Interviewer: The target is an acetyltransferase of the GNAT family from Hyphomicrobiales, possibly a single domain of it: MLKILPFIPLRDDYTALLNESLAQGQRMLQRLHDNWENGANRFDQNGEILIAGFINGELAVVCGRNIDPYGADAAQGRVRHLYVAQRFRRSGIGSALVRSAMDDASEYFSCLNTNAPESAFLFYQELGFVRVTDNVTVTHCYRFG

The starting design is a minibinder of 79 residues: SFEILSFEEVQAFFKRYLAARLRDPEEALAIGEELLEVIKSNAKEYAKLEPLKRFKRAEYLDFVRDDVARLRGEIPFSP

Where do they meet?

Designer: Every structure and binding effect here is predicted by computer, not measured in a laboratory. The binder uses its first and third helices. Its F14, Y60 and F63 gather around target Y70, while its L18, R21, L22 and F63 cover the patch formed by target V136 and T137. Binder E59 and D66 form salt bridges with target R80 and R31, respectively, and the binder's tail reaches target N115, A116 and P117.

Interviewer: The first step is E59W, in the third helix. What happens?

Designer: Besides pairing with target R80, the glutamate lies against target P69 and makes a backbone hydrogen bond to target Y70. The variant ranks about the same, so the baseline stays. The pose shifts, and tryptophan trades the salt bridge for contact with target N41 and N66, apparently an even exchange.

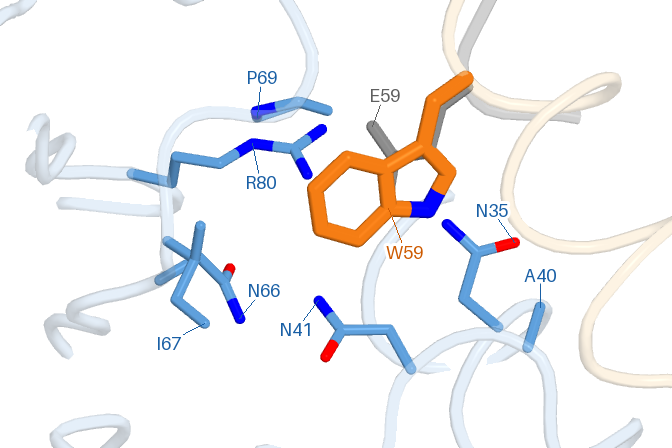
E59W, with the old side chain gray, the new one orange, and target residues including N41, P69 and R80 blue. Only one of the repeated predictions is pictured each time, with dashes for its possible hydrogen bonds; only those that persist from model to model count as bonds in the text.

Interviewer: What about F63M, which replaces the ring touching target Y70, V136 and T137?

Designer: It is a poorer predicted binder. The model cannot place it reliably, so there are no new contacts to read. A flexible methionine may fill that space less well than a flat ring.

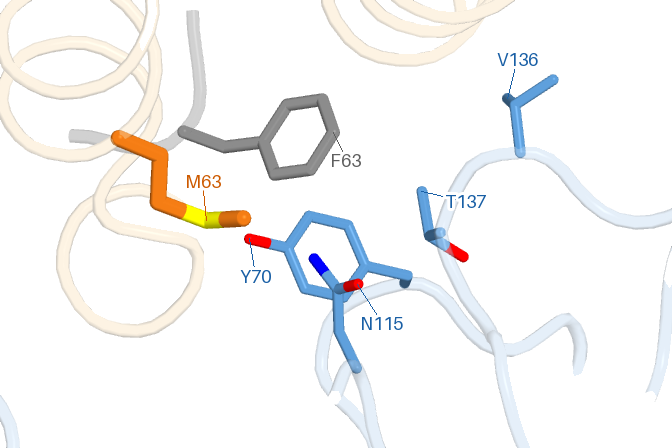
F63M beside target Y70, V136 and T137.

Interviewer: R57V changes a third-helix arginine with no lasting target contact. How does it fare?

Designer: It ranks far better and becomes the baseline. Valine makes no lasting contact either, but the pose shifts: binder R54 now hydrogen-bonds to the backbone of target N38, and binder F55 settles against target P69 and R80. The effect seems indirect, perhaps through how the helix sits within the binder.

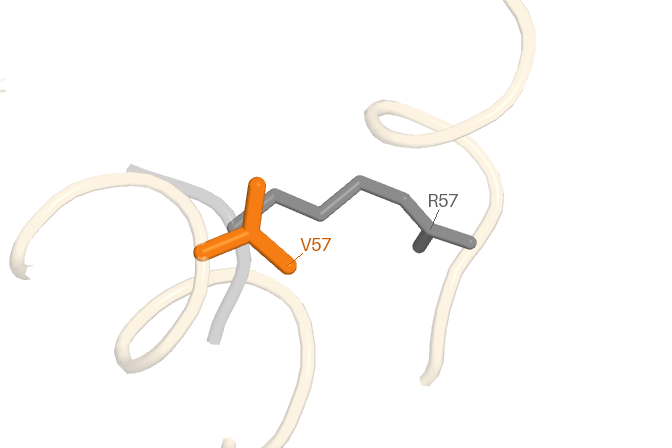
R57V, with no target residue near enough to draw.

Interviewer: And S78Q, in the tail, where serine has no regular partner on the target?

Designer: The ranking hardly moves, and serine stays. Glutamine hydrogen-bonds to the backbone of target A116, and binder R54 gains contact with target A40. A bond from a presumably mobile tail may add little.

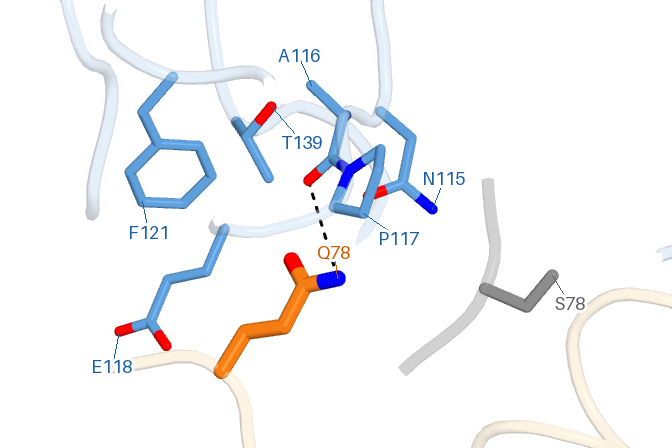
S78Q near target A116 and P117, with the old binder laid onto the new pose.

Interviewer: D62I/R65E alters two third-helix residues. Binder D62 forms a salt bridge with target R31, while binder R65 puts a like charge near it.

Designer: The modelled interface deteriorates. Isoleucine still touches target R31 but cannot pair with its charge, and the new glutamate finds no steady partner. Binder E59 gains a hydrogen bond to target N35, while binder R54 loses its bond to target N38. Losing the salt bridge may outweigh the relief from repulsion, but this step cannot separate the edits.

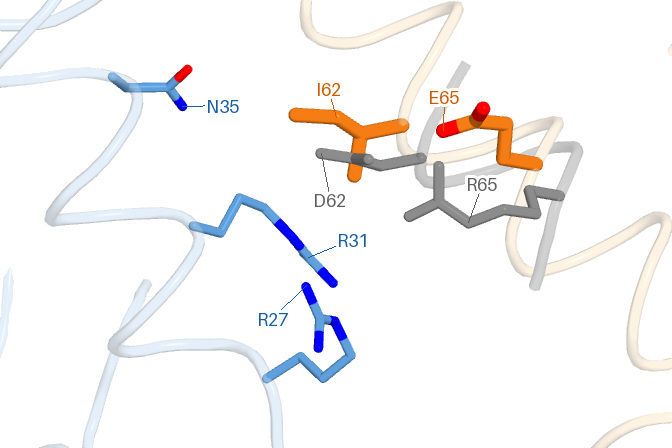
D62I/R65E with target R27, R31 and N35.

Interviewer: In the first helix, binder L18 rests on target V136 and T137. What does L18F do?

Designer: That design ranks worse. Phenylalanine touches the same residues, and binder E59 even gains a salt bridge with target R31, so the contacts don't explain it. The ring may simply fit less comfortably.

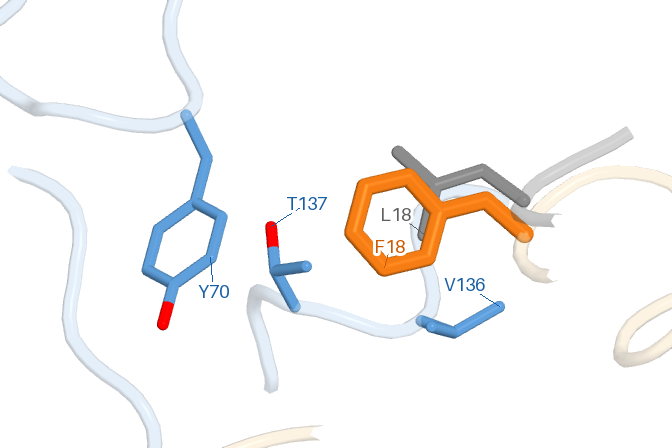
L18F with target Y70, V136 and T137.

Interviewer: F55I replaces a third-helix ring that meets target A40, N41, P69 and R80. What follows?

Designer: A far poorer predicted binder. Of those partners, isoleucine keeps only A40. Hydrogen bonds rearrange nearby, and binder D62 loses its hold on target R31. The shorter, branched side chain probably cannot span the surface the ring covers.

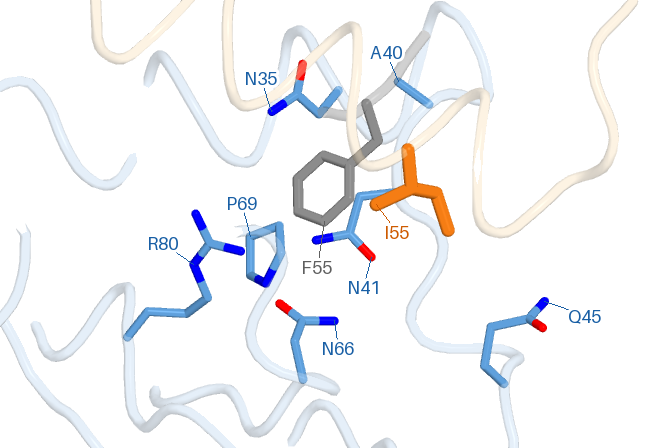
F55I among target A40, N41, P69 and R80.

Interviewer: How about D67N? That third-helix aspartate only grazes target V136.

Designer: By the model, the variant is far less likely to bind. Asparagine has no persistent target contact, but so small a change at the interface doesn't explain the drop. The charge might matter within the binder itself.

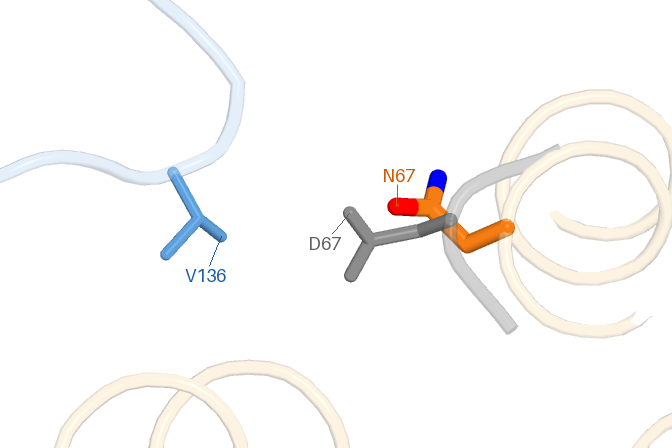
D67N near target V136.

Interviewer: F14Y adds a hydroxyl to a first-helix ring that leans on target Y70.

Designer: It ranks far worse, and no dependable pose emerges. One possibility is that the hydroxyl lands in a tight, nonpolar space without a hydrogen-bond partner.

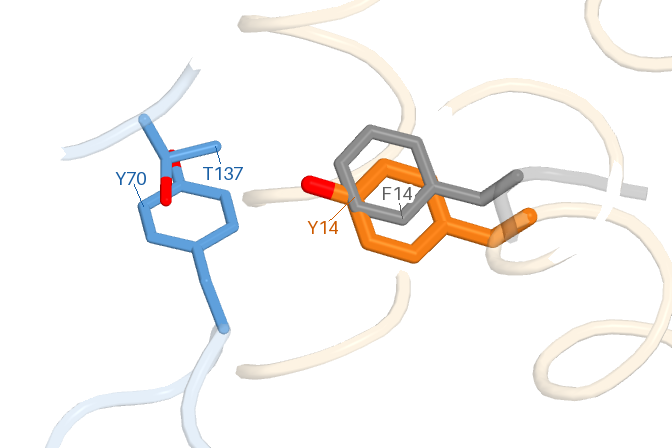
F14Y beside target Y70 and T137.

Interviewer: F55Y makes the same substitution on the ring facing target A40, N41, P69 and R80. And there?

Designer: The modelled interface deteriorates. Tyrosine stays against target N41 and P69 and hydrogen-bonds to target N66 and R80, but leaves A40. Those bonds may not repay the cost of taking the hydroxyl out of water. Phenylalanine stays.

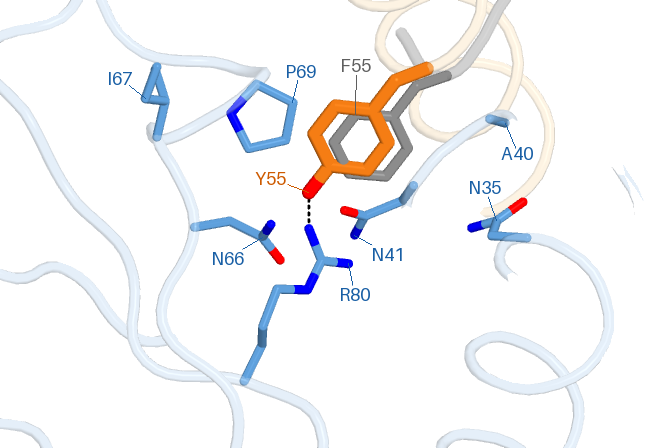
F55Y among target N41, N66, P69 and R80.

Interviewer: Take L22I/F63Y. Both binder residues touch target V136, and the ring also meets target Y70 and T137.

Designer: Together they give a far poorer predicted binder. Isoleucine keeps its contact, while tyrosine hydrogen-bonds to the backbone of target V136 instead of nestling against that residue. Binder R21 loses target V136, and binder R54 its bond to target N38. A polar group may disturb this patch, though either edit could be responsible.

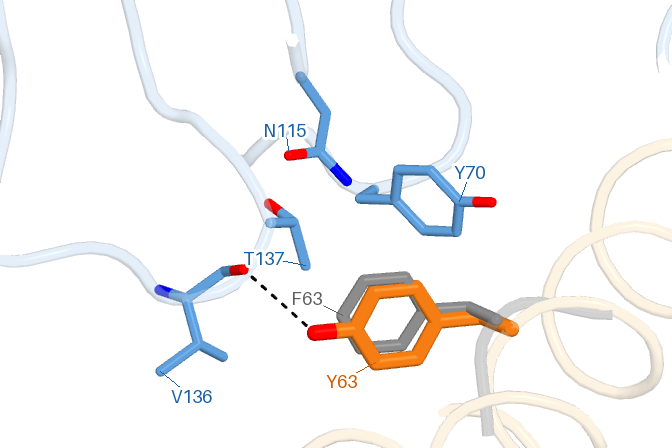
F63Y with target Y70, V136 and T137.

Interviewer: What of E59A/S78Q? The glutamate touches target P69, hydrogen-bonds to target Y70 and pairs with target R80; the serine has no steady partner.

Designer: The modelled interface improves, and both edits join the baseline. Alanine gives up the side-chain bonds but keeps the packing and the backbone bond to target Y70, while glutamine just brushes target P117. Binder L52 reaches target I67, binder D62 trades its salt bridge for a hydrogen bond to target N35, and binder R54 and F55 lose their links to target N38 and A40, respectively. Since S78Q alone is neutral, the small alanine plausibly helps the helix settle, although the edits may cooperate.

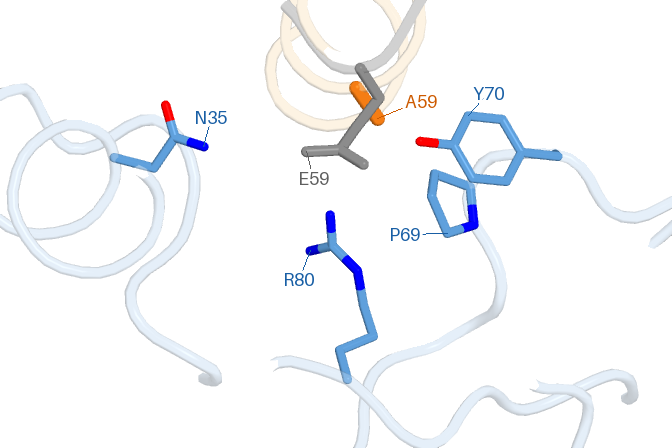
E59A with target P69, Y70 and R80.

Interviewer: L29I sits in the second helix, where leucine makes no regular target contact. Any effect?

Designer: The ranking is essentially unchanged, and leucine stays. Isoleucine is also away from the target, so a similar hydrophobic residue seems tolerated.

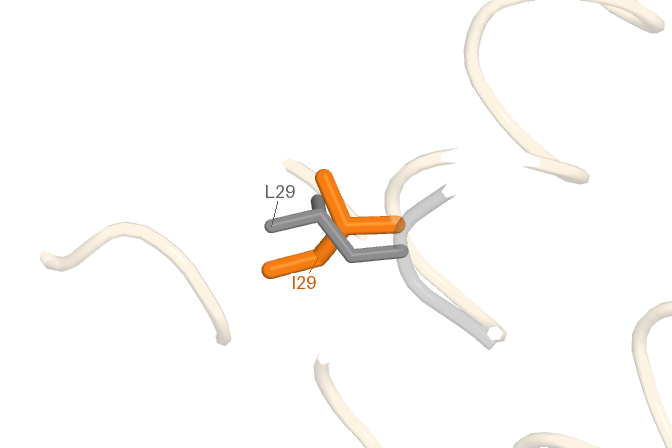
L29I, with no target residue close enough to show.

Interviewer: And Q78I, where the tail's glutamine brushes target P117?

Designer: It comes out level with the baseline and is not kept. Isoleucine touches that proline just as lightly, and binder L22 gains contact with target D134. This position appears fairly indifferent to polarity.

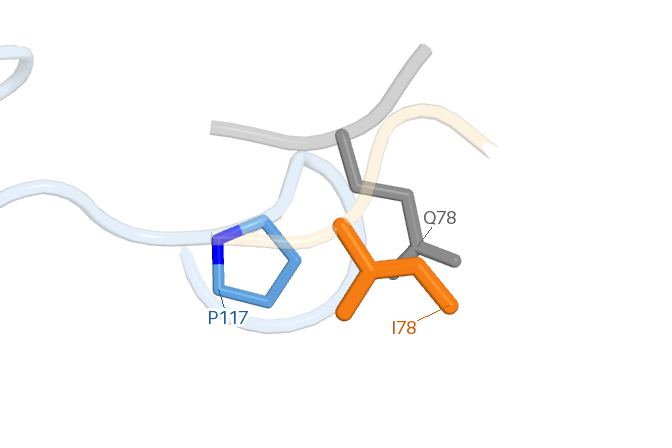
Q78I beside target P117.

Interviewer: A59E/F63H changes the alanine against target P69 and Y70, and the ring against target Y70, V136 and T137. What is the result?

Designer: It ranks far worse. Glutamate recovers its side-chain bonds, but histidine holds only target Y70, and binder D62 loses its bond to target N35. Uncovering target V136 and T137 is a likely cost, in line with the other replacements of binder F63, though reversing E59A may contribute.

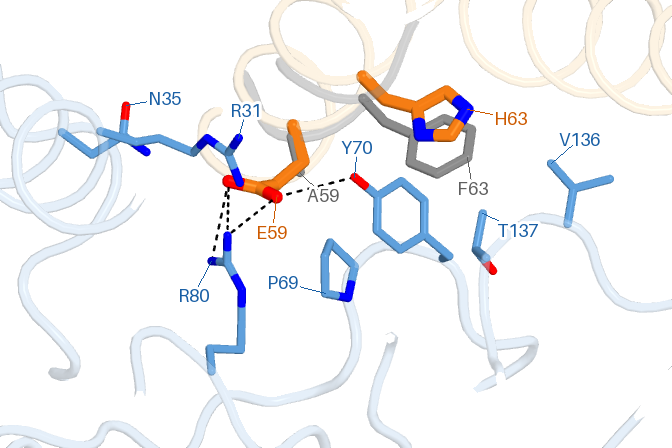
A59E/F63H with target P69, Y70, R80, V136 and T137.

Interviewer: R70Y edits the binder's own position 70, a third-helix arginine without a lasting target contact.

Designer: This is a better predicted binder, and it becomes the baseline. The tyrosine has no steady target partner either. Elsewhere, binder L22 meets target D134, binder R54 regains its bond to target N38, and binder D62 makes a backbone hydrogen bond with target R31. I infer an indirect effect, perhaps on the binder's own packing.

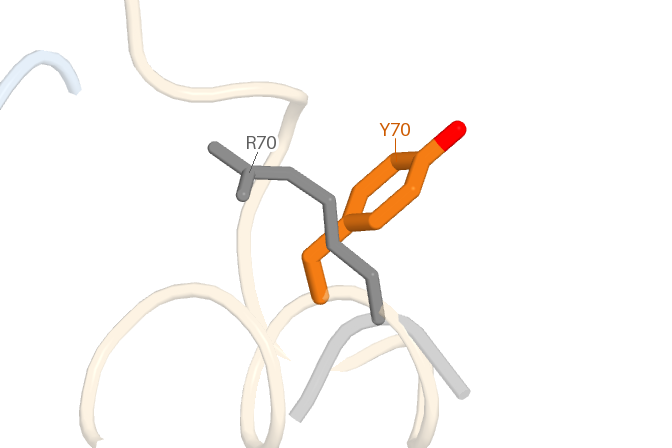
Binder edit R70Y, with no target residue within drawing range.

Interviewer: Consider L18S/F77S. The leucine covers target V136 and T137, and the tail's phenylalanine lies along target N115, A116 and P117.

Designer: The model finds it less likely to bind. Binder S18 only skims target V136, binder S77 has no stable contact, and binder L22 slips off target V136 too. Small polar side chains probably leave both patches poorly covered, but the blame cannot be divided.

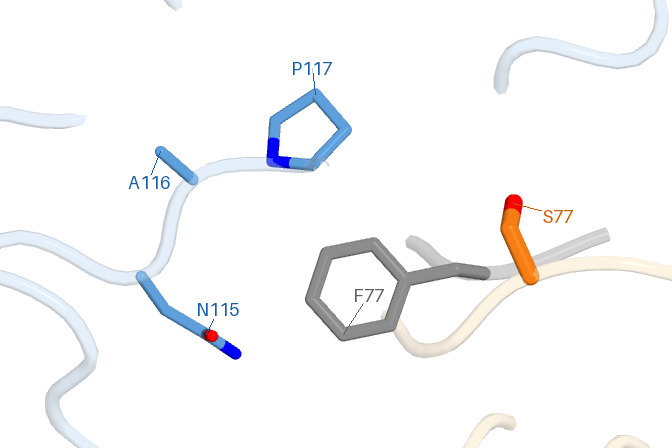
F77S with target N115, A116 and P117.

Interviewer: What does D62Q do, given that the aspartate touches and hydrogen-bonds to target R31, and also bonds to target N35?

Designer: It ranks about the same, so aspartate stays. Glutamine bonds to target N35 and the backbone of target R31. Binder R54 switches its bond from target N38 to G39, and binder A59 loses its backbone bond. A neutral polar residue seems sufficient here on this baseline.

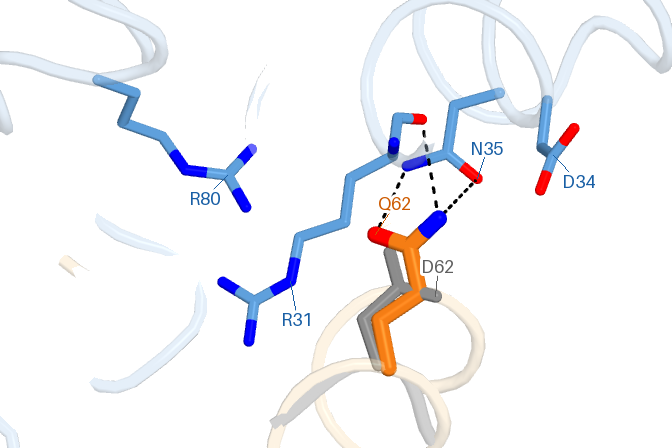
D62Q with target R31, D34, N35 and R80.

Interviewer: Which design comes out best overall?

Designer: The one carrying R57V/E59A/R70Y/S78Q. It ranks far better than the start, and its interface is predicted with confidence: SFEILSFEEVQAFFKRYLAARLRDPEEALAIGEELLEVIKSNAKEYAKLEPLKRFKVAAYLDFVRDDVAYLRGEIPFQP

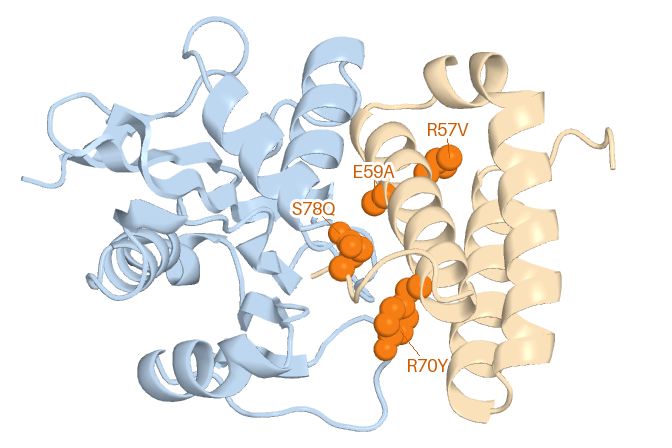
The final complex, with the target pale blue, the binder pale orange and side chains that differ from the start as orange spheres.

Interviewer: So what does this target want from a binder?

Designer: The predictions favor a nonpolar cover over target Y70, V136 and T137, with phenylalanine at binder positions 14 and 63 and leucine at 18, supported by binder L22 and Y60. They also favor phenylalanine at binder 55, against target P69 and R80, and apparently a small residue at 59. Binder 62 takes aspartate or glutamine near target R31 and N35, while binder D66 pairs with target R27 and R31. In the tail, binder F77 lies along target N115 to P117, and position 78 is permissive.

Away from direct contact, the model prefers valine at binder 57 and tyrosine at binder 70 over arginine, and aspartate at 67 over asparagine. It argues against adding hydroxyls to the interface phenylalanines, replacing them with smaller side chains, or enlarging binder L18, even when a new hydrogen bond or salt bridge comes with the edit.